# VH and VL changes against a Treponema PIN-family toxin component

The target is a putative PIN-family toxin component of a toxin-antitoxin system, from an uncultured Treponema species.

Target sequence: MKIFCVVDTNVIVSALLKRTSIPGKVVQHILAGIVIPVFSKEILSEYKEVLSRKKFSFSSKVIEDVIKMIIKNGIELSGIQTEEKPSDPKDMIFYEVTMDSRQTQDTFLVTGNIKDFPIKPFIVTPKKMMEIIEENKKGKRE

Starting antibody Fv, VH and VL, each chain numbered sequentially: VH: EVQLLESGGGLVQPGGSLRLSCAASGFTFSSYLMSWVRQAPGKGLEWVSAIGGYRDTTYYADSVKGRFTISRDNSKNTLYLQMNSLRAEDTAVYYCAKLSYQDDYWGQGTLVTVSS VL: DIQMTQSPSSLSASVGDRVTITCRASQSINSFLNWYQQKPGKAPKLLIYAADTLQSGVPSRFSGSGSGTDFTLTISSLQPEDFATYYCQQFHYRAGVTFGQGTKVEIK

A model of the two together, with the target as the first chain:
């Protein structure tokens, strides 16, 4: 079974700051094409803007390569308007794109800030996402 | 457990109208994108239209835009296709479908024949 | 719009033969290609999704490969029940769903 996820920008930041971290492992599975990223134009724009901030000192080549692989391996959606709202307006697009994707397949929203979103079993931390990925690998081998 | 059952097909003259229905069960209908796919006799599959679960965003193939209207009634778990200005080339079996990147459910199809 | 072109349009083969059907997309669809089997008078049945992943209950003689624009369905040892028409399909509900024109497989 393929796993689909919408990834909060800070998970990508954490992954690039430390590739061996749990967020780093989640993003490695995305870049390898094992986990399918779901995004929108607005999400990609936020990725580009946030990753380019001088305080992180990421090279423009690394940023371009990561964004290019996310686009290559993933699915672009617009999001749908929902009645439930995240507490922070900046999180609305991530939730809306997750709900758009869930119209056709199971999709997780991966964030370190679960508290900012409605309580849902598909809104998960990077740690929980890795548990789900590992469980899916075991089911595939059996 | 997912079941889709089409109805409303029949014989109609060119320029006429028909309304197809699809009764859905076994899933939370209101949450999912639903599609119509048609197949002319002896021909391949052609996607016709889709409607989203939230806000009822609609999508149409170019061949039917302006003539066909997809809709849904979530309180009745029913998908509709209103077909106006019918042409002979609209003759097909029309399937109600729940499609995704990794799964599919289809109805049995309903035959629409457009003939003078 | 993404066009899907299948080859061949029909073929005849004997039981036990290896059968190969190809599908080409007019632009990259990554690995988001499905293969369907349809028997006369029945709705299509999903065989393979995401280019290479077998649907539950599909015999292991079926396999899929490819990414980008060029995709292949293979039946390693054709069986009498494999007489059917096969469709490739891309699913992109923003850009529309597109099927290939079909490949009819005849036994004998």
């Amino acid at each position: 079974m393929k796993i689909f996820c919408v990834v909060d920008t800070n998970v990508i930041v954490s992954a690039l700051l430390k590739r061996t971290s749990i967020p780093g492992k989640v993003v490695q599975h995305i870049l390898a094409g094992i986990v399918i990223p779901v995004f929108s134009k607005e999400i990609l724009s936020e990725y580009k803007e946030v990753l380019s901030r001088k305080k992180f000192s990421f090279s423009s080549k690394v940023i371009e390569d990561v964004i290019k692989m996310i686009i290559k391996n993933g699915i672009e959606l617009s999001g749908i308007q929902t009645e439930e709202k995240p507490s922070d307006p900046k999180d609305m697009i991530f939730y809306e794109v997750t709900m758009d994707s869930r119209q056709t397949q199971d999709t997780f929203l991966v964030t370190g800030n679960i508290k900012d979103f409605p309580i849902k079993p598909f809104i998960v931390t990077p740690k929980k996402m890795m548990e789900i990925i590992e469980e899916n690998k075991k089911g595939k081998r059996e | 457990e997912v079941q889709l059952l089409e109805s409303g097909g029949g014989l109609v003259q060119p320029g006429g109208s028909l309304r197809l229905s699809c009764a859905a069960s076994g899933f939370t209908f209101s949450s999912y994108l639903m599609s119509w796919v048609r197949q002319a006799p002896g021909k391949g599959l052609e996607w016709v239209s889709a409607i989203g679960g939230y806000r009822d965003t609609t999508y149409y193939a170019d061949s039917v835009k302006g003539r066909f209207t997809i809709s849904r009634d979530n309180s009745k778990n029913t998908l509709y296709l209103q077909m106006n200005s019918l042409r002979a080339e609209d003759t097909a079996v029309y399937y109600c479908a729940k499609l995704s990147y990794q799964d599919d459910y289809w109805g049995q199809g309903t035959l629409v024949t457009v003939s003078s | 719009d993404i066009q899907m072109t299948q080859s061949p349009s029909s073929l005849s083969a004997s039981v036990g033969d290896r059968v190969t059907i190809t599908c080409r997309a007019s632009q990259s669809i990554n690995s988001f290609l499905n293969w369907y089997q349809q028997k006369p008078g029945k709705a299509p049945k999903l065989l393979i999704y995401a280019a290479d992943t077998l649907q539950s209950g599909v015999p292991s003689r079926f396999s899929g490969s490819g990414s980008g624009t060029d995709f292949t369905l293979t039946i390693s040892s054709l069986q009498p029940e494999d007489f059917a028409t096969y469709y490739c399909q891309q699913f992109h509900y923003r850009a529309g769903v597109t099927f290939g024109q079909g490949t009819k497989v005849e036994i004998k």

The structures and the binding effects described here all come from structure-based prediction; none of them was measured.

## CDR-H1, CDR-H2 and the VL edge

The first design changed VH tyrosine 32 to lysine and VH glycine 52 to serine. Tyr32, in CDR-H1, made only light contact with the target's Arg102 and Gln103, and Gly52, in CDR-H2, just grazed Gln103. The pair is predicted to be strongly deleterious. The model could not place the complex reliably, so no new contacts can be read, and nothing separates the two changes. The starting antibody stayed the working design.

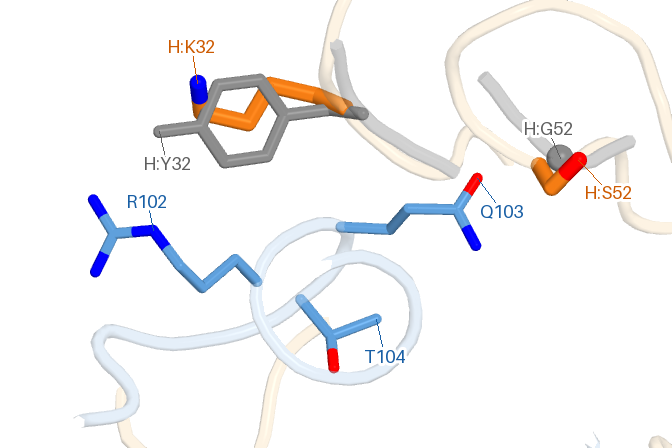
VH tyrosine 32 to lysine and glycine 52 to serine (old side chains gray, new orange), laid onto the earlier pose, with target Arg102, Gln103 and Thr104 in blue. The close-ups each come from a single predicted structure, whose polar contacts are dashed; the description keeps to bonds found in a majority of the models.

The next design changed VL threonine 53 to serine and VL arginine 94 to tryptophan. Thr53 (CDR-L2) brushed the target's Lys2, while Arg94 (CDR-L3) hydrogen-bonded to and packed against Ser78. Together these changes are predicted to be strongly deleterious, again without a dependable placement. Tryptophan lacks arginine's positive charge, which may have mattered on this polar edge. The working design was unchanged.

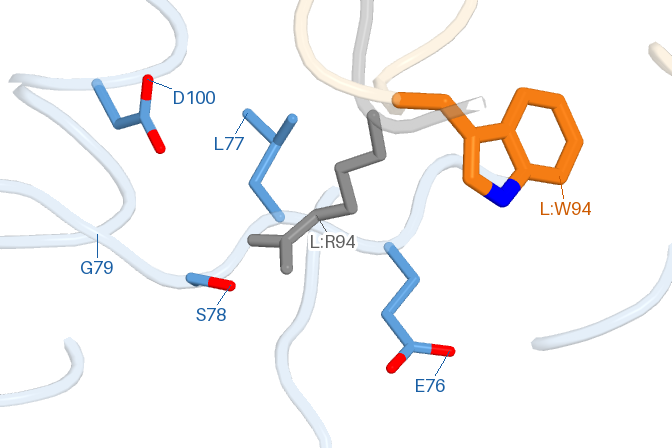
VL arginine 94 to tryptophan, with target Glu76, Leu77, Ser78, Gly79 and Asp100 drawn.

Another design paired VH tyrosine 54 to glutamate with VL arginine 94 to leucine. Tyr54, in CDR-H2, packed against the target's Ile80 and Thr82; Arg94 had the Ser78 contacts just described. A strongly deleterious effect is predicted, and the interface could not be resolved. Glutamate puts a negative charge where an aromatic ring met Ile80, a likely mismatch, though leucine's loss of charge at 94 may share the blame. Neither change was kept.

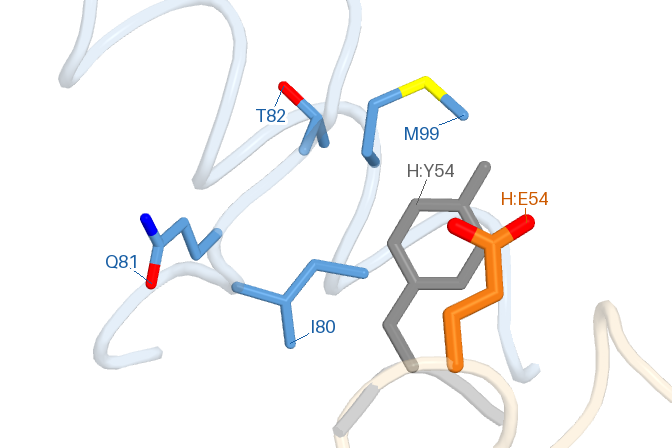
VH tyrosine 54 to glutamate, laid onto the earlier pose, with target Ile80, Gln81, Thr82 and Met99 drawn.

VH tyrosine 54 to phenylalanine then came with VH arginine 55 to proline. The first keeps the ring that sat on Ile80 and Thr82 but drops its hydroxyl; the second replaces a residue that lightly touched the target's Gln81. This combination, too, is predicted to be strongly deleterious, with no trustworthy contacts to report. Proline's rigidity may have disturbed the loop, but the milder-looking phenylalanine cannot be cleared. The working design stood.

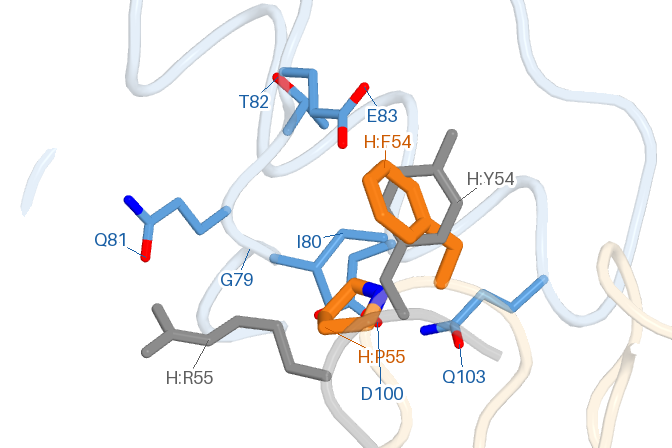
VH tyrosine 54 to phenylalanine and arginine 55 to proline, laid onto the earlier pose, with target Gly79, Ile80, Gln81, Thr82, Glu83, Asp100 and Gln103 drawn.

## CDR-H3 beside CDR-H1 and CDR-H2

Two neighbors in CDR-H3 changed next: VH tyrosine 101 to tryptophan and VH glutamine 102 to histidine. Tyr101 packed against the target's Phe4, Ile75 and Gln105. Gln102 packed on Phe4 and its side chain hydrogen-bonded to the backbone of Lys2. The prediction is strongly deleterious, and the model lost its confident placement. Tryptophan is bulkier than tyrosine and may not fit the same space; histidine's share is unknown. Both were dropped.

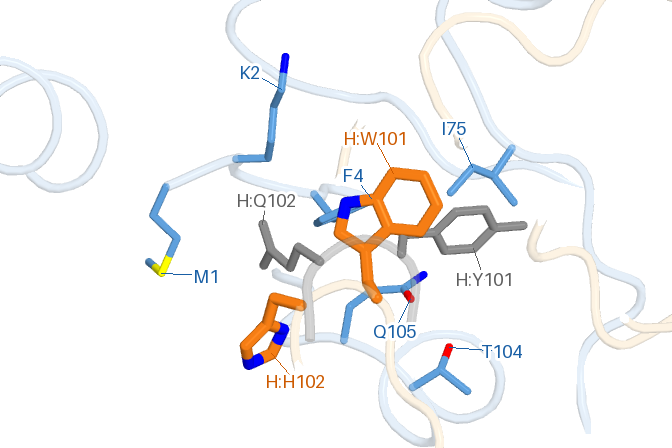
VH tyrosine 101 to tryptophan and glutamine 102 to histidine, with target Met1, Lys2, Phe4, Ile75, Thr104 and Gln105 drawn.

Back in CDR-H2, a design joined VH glycine 53 to proline with VH tyrosine 54 to phenylalanine. The backbone of Gly53 hydrogen-bonded to the target's Gln103, and Tyr54 covered Ile80 and Thr82. These changes are predicted to be strongly deleterious as a pair, with the new interface left undefined. Swapping flexible glycine for rigid proline may have upset the backbone contact. The working design did not move.

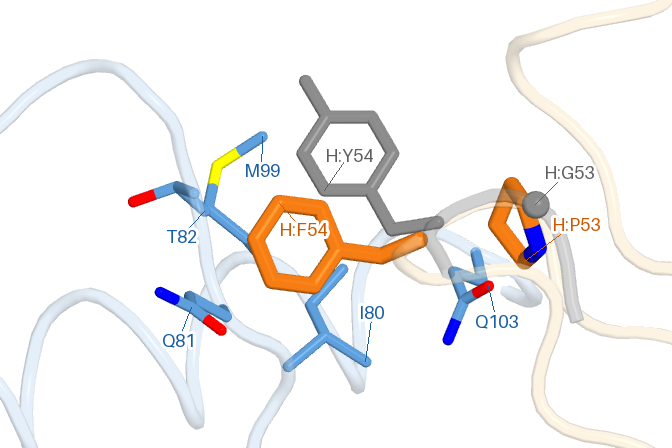
VH glycine 53 to proline and tyrosine 54 to phenylalanine, laid onto the earlier pose, with target Ile80, Gln81, Thr82, Met99 and Gln103 drawn.

The next design took VH glycine 53 to asparagine and VH tyrosine 101 to glutamine. At stake were the Gly53 backbone bond to Gln103 and the Tyr101 packing on Phe4, Ile75 and Gln105. It is predicted to be strongly deleterious, and no settled contacts emerged. Glutamine is polar and has no ring, so it is probably a poor substitute beside Phe4 and Ile75, but asparagine 53 was not tested separately. Neither was carried forward.

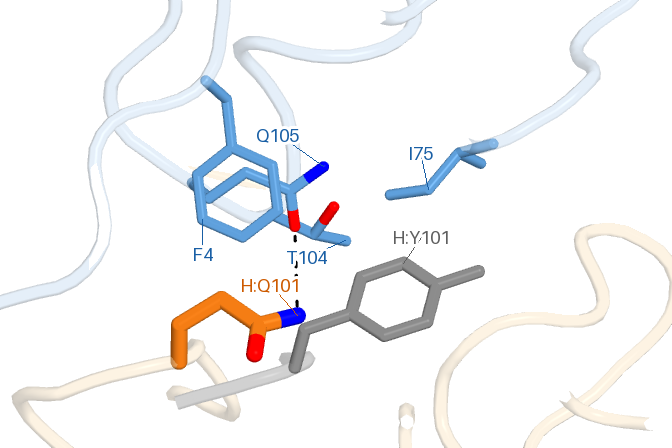
VH tyrosine 101 to glutamine, with target Phe4, Ile75, Thr104 and Gln105 drawn.

VH tyrosine 32 to glutamine and VH tyrosine 54 to serine followed. Tyr32 was a light neighbor of Arg102 and Gln103; Tyr54 was the residue on Ile80 and Thr82. The outcome is again predicted to be strongly deleterious, with the binding arrangement uncertain. Serine is too small to replace tyrosine's packing, a plausible contributor. The starting antibody remained the working design.

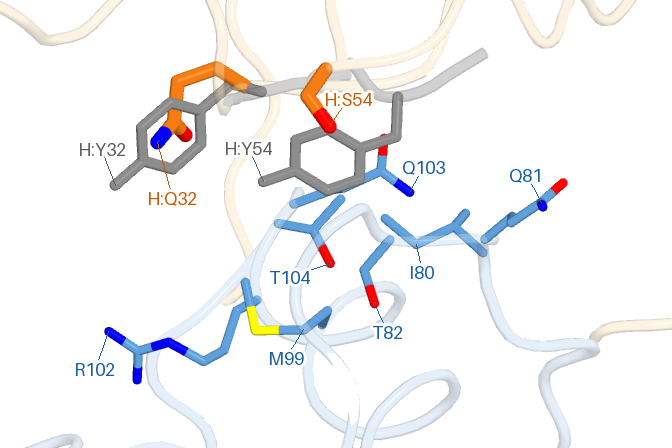
VH tyrosine 32 to glutamine and tyrosine 54 to serine, laid onto the earlier pose, with target Ile80, Gln81, Thr82, Met99, Arg102, Gln103 and Thr104 drawn.

## CDR-H1, CDR-H3 and CDR-L1

A further design combined VH tyrosine 32 to lysine with VH leucine 33 to phenylalanine. Tyr32 had its light touch on Arg102 and Gln103, and Leu33 shared a backbone-to-backbone hydrogen bond with Gln103. This pair is predicted to be beneficial. Lys32 packed on Gln103, while Phe33 kept the backbone bond and added packing on Gln103 and Thr104. VL Arg94 exchanged its Ser78 bond for a salt bridge with the target's Asp100, and VL Tyr93 lost its packing on Leu77 and Thr104. Phenylalanine's larger surface may explain part of the gain. Both changes entered the working design.

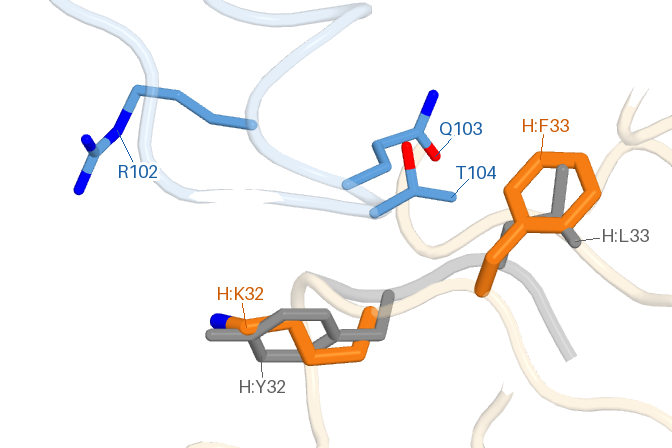
VH tyrosine 32 to lysine and leucine 33 to phenylalanine, with target Arg102, Gln103 and Thr104 drawn.

On that background, VH serine 31 became glutamine and VL asparagine 30 became glycine. Ser31 barely met Arg102 and Gln103. Asn30, in CDR-L1, packed on Lys72, and its side chain hydrogen-bonded to the backbone of the target's Ile71 and Gly74. The prediction is strongly deleterious, with no reliable placement. Glycine has no side chain to make those bonds, a likely cost, though glutamine 31 may also have hurt. The working design was retained.

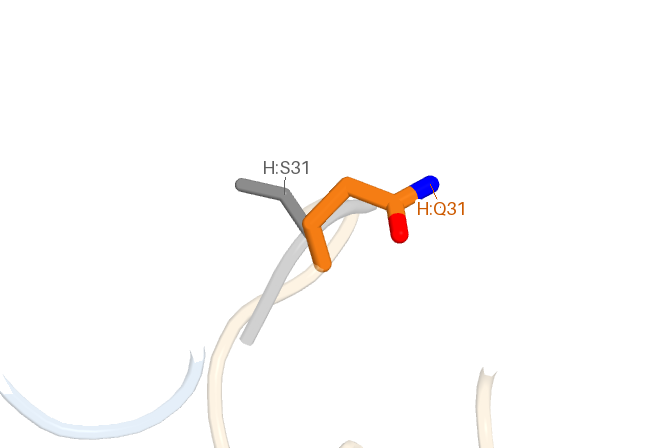
VH serine 31 to glutamine, laid onto the earlier pose, with no target residue close enough to be drawn.

VL asparagine 30 to glycine appeared again, now with VH glutamine 102 to leucine. Gln102 packed on Lys2 and hydrogen-bonded through its side chain to that residue's backbone. This design is predicted to be strongly deleterious, and its contacts could not be pinned down. Leucine's side chain cannot hydrogen-bond and glycine has none, so polar contacts were probably lost on both chains. Neither change was adopted.

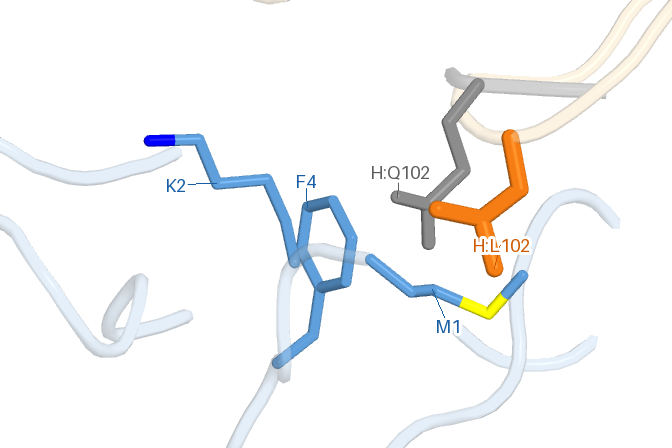
VH glutamine 102 to leucine, laid onto the earlier pose, with target Met1, Lys2 and Phe4 drawn.

VH serine 100 to glycine was tried with VL valine 97 to alanine. Ser100, in CDR-H3, packed on the target's Thr104; Val97, in CDR-L3, had no steady contact with the target. The two together are predicted to be strongly beneficial. Yet Gly100 only skimmed Thr104, Ala97 still touched nothing, and packing by VH Phe33 on Thr104 and VL Arg94 on Asp100 disappeared. The contacts do not explain the improvement. Both changes joined the working design.

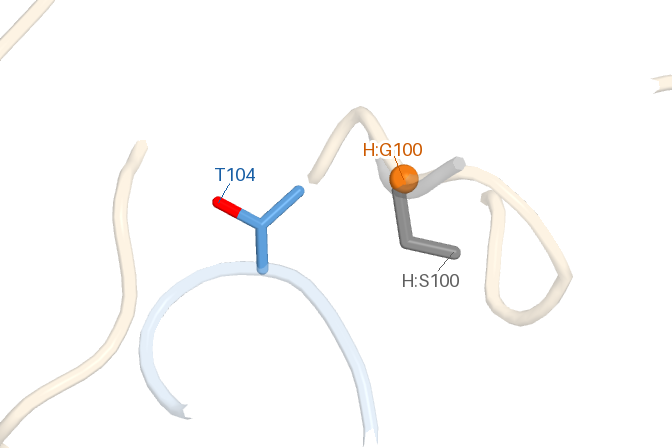
VH serine 100 to glycine, with target Thr104 drawn.

In CDR-L1, VL isoleucine 29 went to valine and VL serine 31 to glutamine. Neither old residue held a steady target contact. The prediction is beneficial. Val29 remained out of contact, whereas the side chain of Gln31 hydrogen-bonded to the backbone of the target's Asn73. VH Gln102 packed on Lys2, as VL Tyr49 and Ala50 let go of it. Glutamine's longer polar side chain plausibly helped, though valine 29 was not separated from it. The working design took on both.

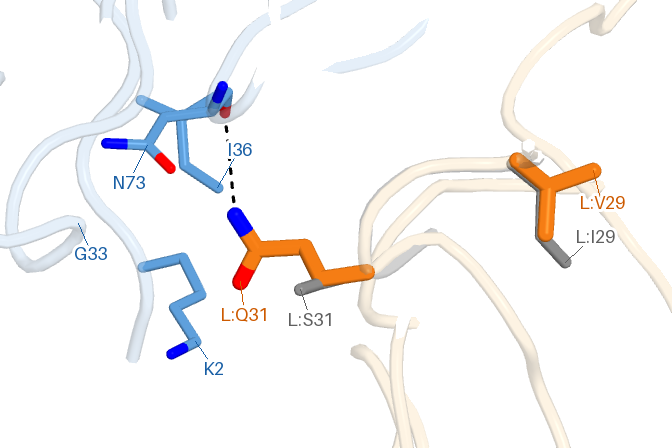
VL isoleucine 29 to valine and serine 31 to glutamine, with target Lys2, Gly33, Ile36 and Asn73 drawn.

## CDR-H2, CDR-H3 and CDR-L1 together

VH glycine 52 to phenylalanine was paired with VH arginine 55 to serine. Gly52 grazed Gln103 and Arg55 grazed Gln81. The design is predicted to be deleterious, plainly but less severely than many others. Phe52 packed on Ile80 and Gln103, Ser55 touched nothing steadily, and packing appeared from VH Tyr54 to Met99, VL Ala50 to Lys2 and VL Arg94 to Thr104. The added contacts leave the decline unexplained. The working design was kept.

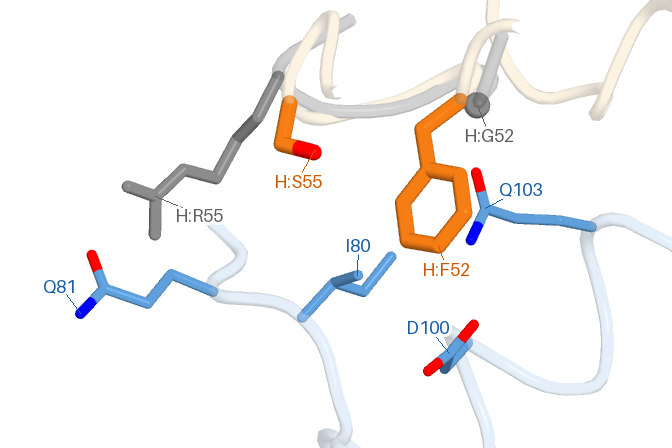
VH glycine 52 to phenylalanine and arginine 55 to serine, with target Ile80, Gln81, Asp100 and Gln103 drawn.

VH lysine 98 to tyrosine came with VH tyrosine 101 to isoleucine. Lys98 lightly touched Thr104, and Tyr101 packed on Phe4, Ile75 and Gln105. A strongly deleterious effect is predicted. Tyr98 packed on Thr104 and its side chain hydrogen-bonded to that residue's backbone. Ile101 held Phe4 and Gln105 and formed a backbone-to-backbone bond with Thr104, but lost Ile75. Tyr54 gained Met99, VL Tyr49 gained Lys2 and VL Arg94 gained Leu77, while VL Asn30 lost its packing on Lys72. Isoleucine's smaller, ringless side chain may be part of the cost. Neither change was carried on.

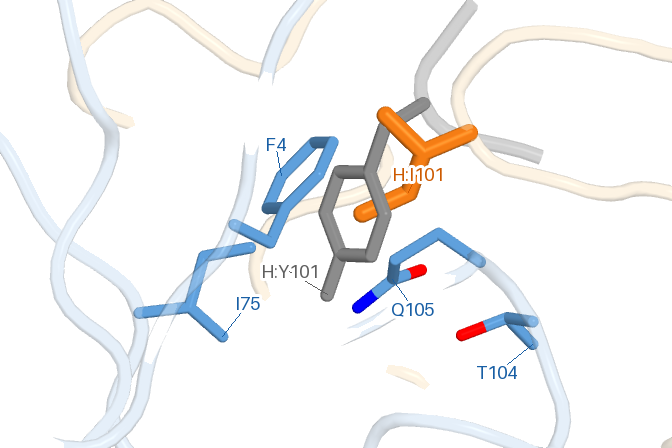
VH tyrosine 101 to isoleucine, with target Phe4, Ile75, Thr104 and Gln105 drawn.

VH leucine 99 to isoleucine was joined to VL phenylalanine 32 to isoleucine. Leu99 only brushed Thr104; Phe32, in CDR-L1, packed on Ile36, Asn73, Gly74 and Ile75. This is predicted to be strongly deleterious. Ile99 still brushed Thr104, but Ile32 kept only Ile75. VL Asn30 lost its bonds to the backbone of Ile71 and Lys72 and its packing on Lys72, while VH Gln102 gained packing on Phe4. The smaller side chain at VL 32 probably covers too little of the target. The working design held.

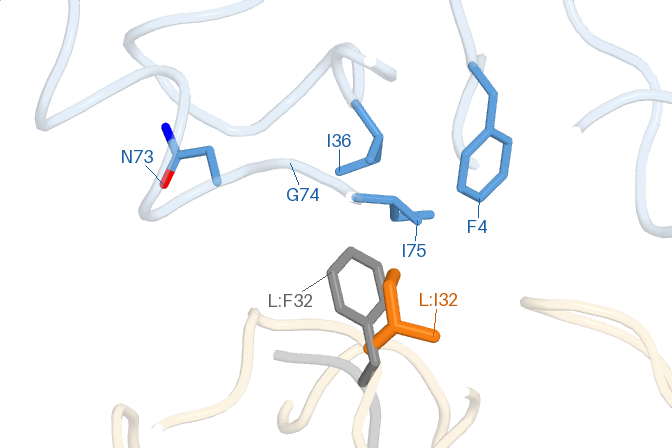
VL phenylalanine 32 to isoleucine, with target Phe4, Ile36, Asn73, Gly74 and Ile75 drawn.

VH arginine 55 to leucine accompanied VH glutamine 102 to tyrosine. Arg55 skimmed Gln81, and Gln102 packed on Lys2 and bonded to its backbone. The combination is predicted to be strongly deleterious. Leu55 still skimmed Gln81; Tyr102 packed on Met1, Phe4 and Gln105 but lost both Lys2 contacts, and Tyr54 gained Met99. The missing hydrogen bond may outweigh the extra packing. Neither change was accepted.

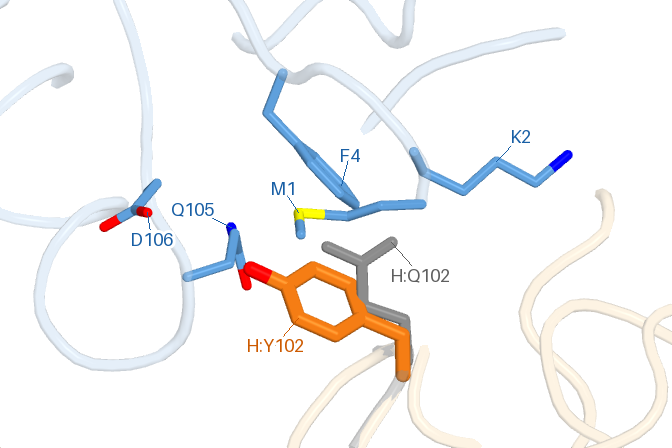
VH glutamine 102 to tyrosine, with target Met1, Lys2, Phe4, Gln105 and Asp106 drawn.

## The final interface

The best design is therefore the one carrying VH Lys32, Phe33 and Gly100 with VL Val29, Gln31 and Ala97. Compared with the start, it is predicted to be strongly beneficial.

Final antibody Fv, VH and VL: VH: EVQLLESGGGLVQPGGSLRLSCAASGFTFSSKFMSWVRQAPGKGLEWVSAIGGYRDTTYYADSVKGRFTISRDNSKNTLYLQMNSLRAEDTAVYYCAKLGYQDDYWGQGTLVTVSS VL: DIQMTQSPSSLSASVGDRVTITCRASQSVNQFLNWYQQKPGKAPKLLIYAADTLQSGVPSRFSGSGSGTDFTLTISSLQPEDFATYYCQQFHYRAGATFGQGTKVEIK

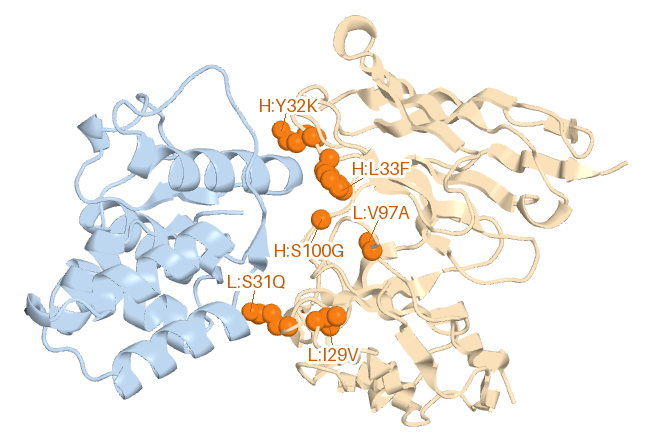
The whole final complex, with the target pale blue, the binder pale orange and the side chains that differ from the start shown as orange spheres.

## What this target wants from a binder

On VH, the predictions favor lysine 32 and phenylalanine 33 as a pair beside Gln103 and Thr104. They also favor keeping glycine 53, whose backbone bonds to Gln103, and tyrosine 54 over Ile80. Even phenylalanine at 54 fared badly, though always beside a new proline. Tyrosine 101 suits the patch of Phe4, Ile75 and Gln105, and glutamine 102 suits the backbone of Lys2; every replacement tried at either position did poorly, always alongside another change.

On VL, they favor small polar side chains at 30 and 31, asparagine and glutamine, reaching the target's backbone from Ile71 to Gly74. Phenylalanine 32 provides broad packing next to them, and arginine 94 provides a positive charge for Asp100.

What to avoid, on these predictions, is trimming those polar or aromatic side chains, or altering glycines 52 and 53. Glycine 100 with alanine 97 is favored for reasons the contacts do not show. Added contacts alone were a poor guide: Tyr54 gained Met99 in three designs that were all predicted to be worse. Since changes came in pairs, most of these lessons remain provisional until each is tested alone.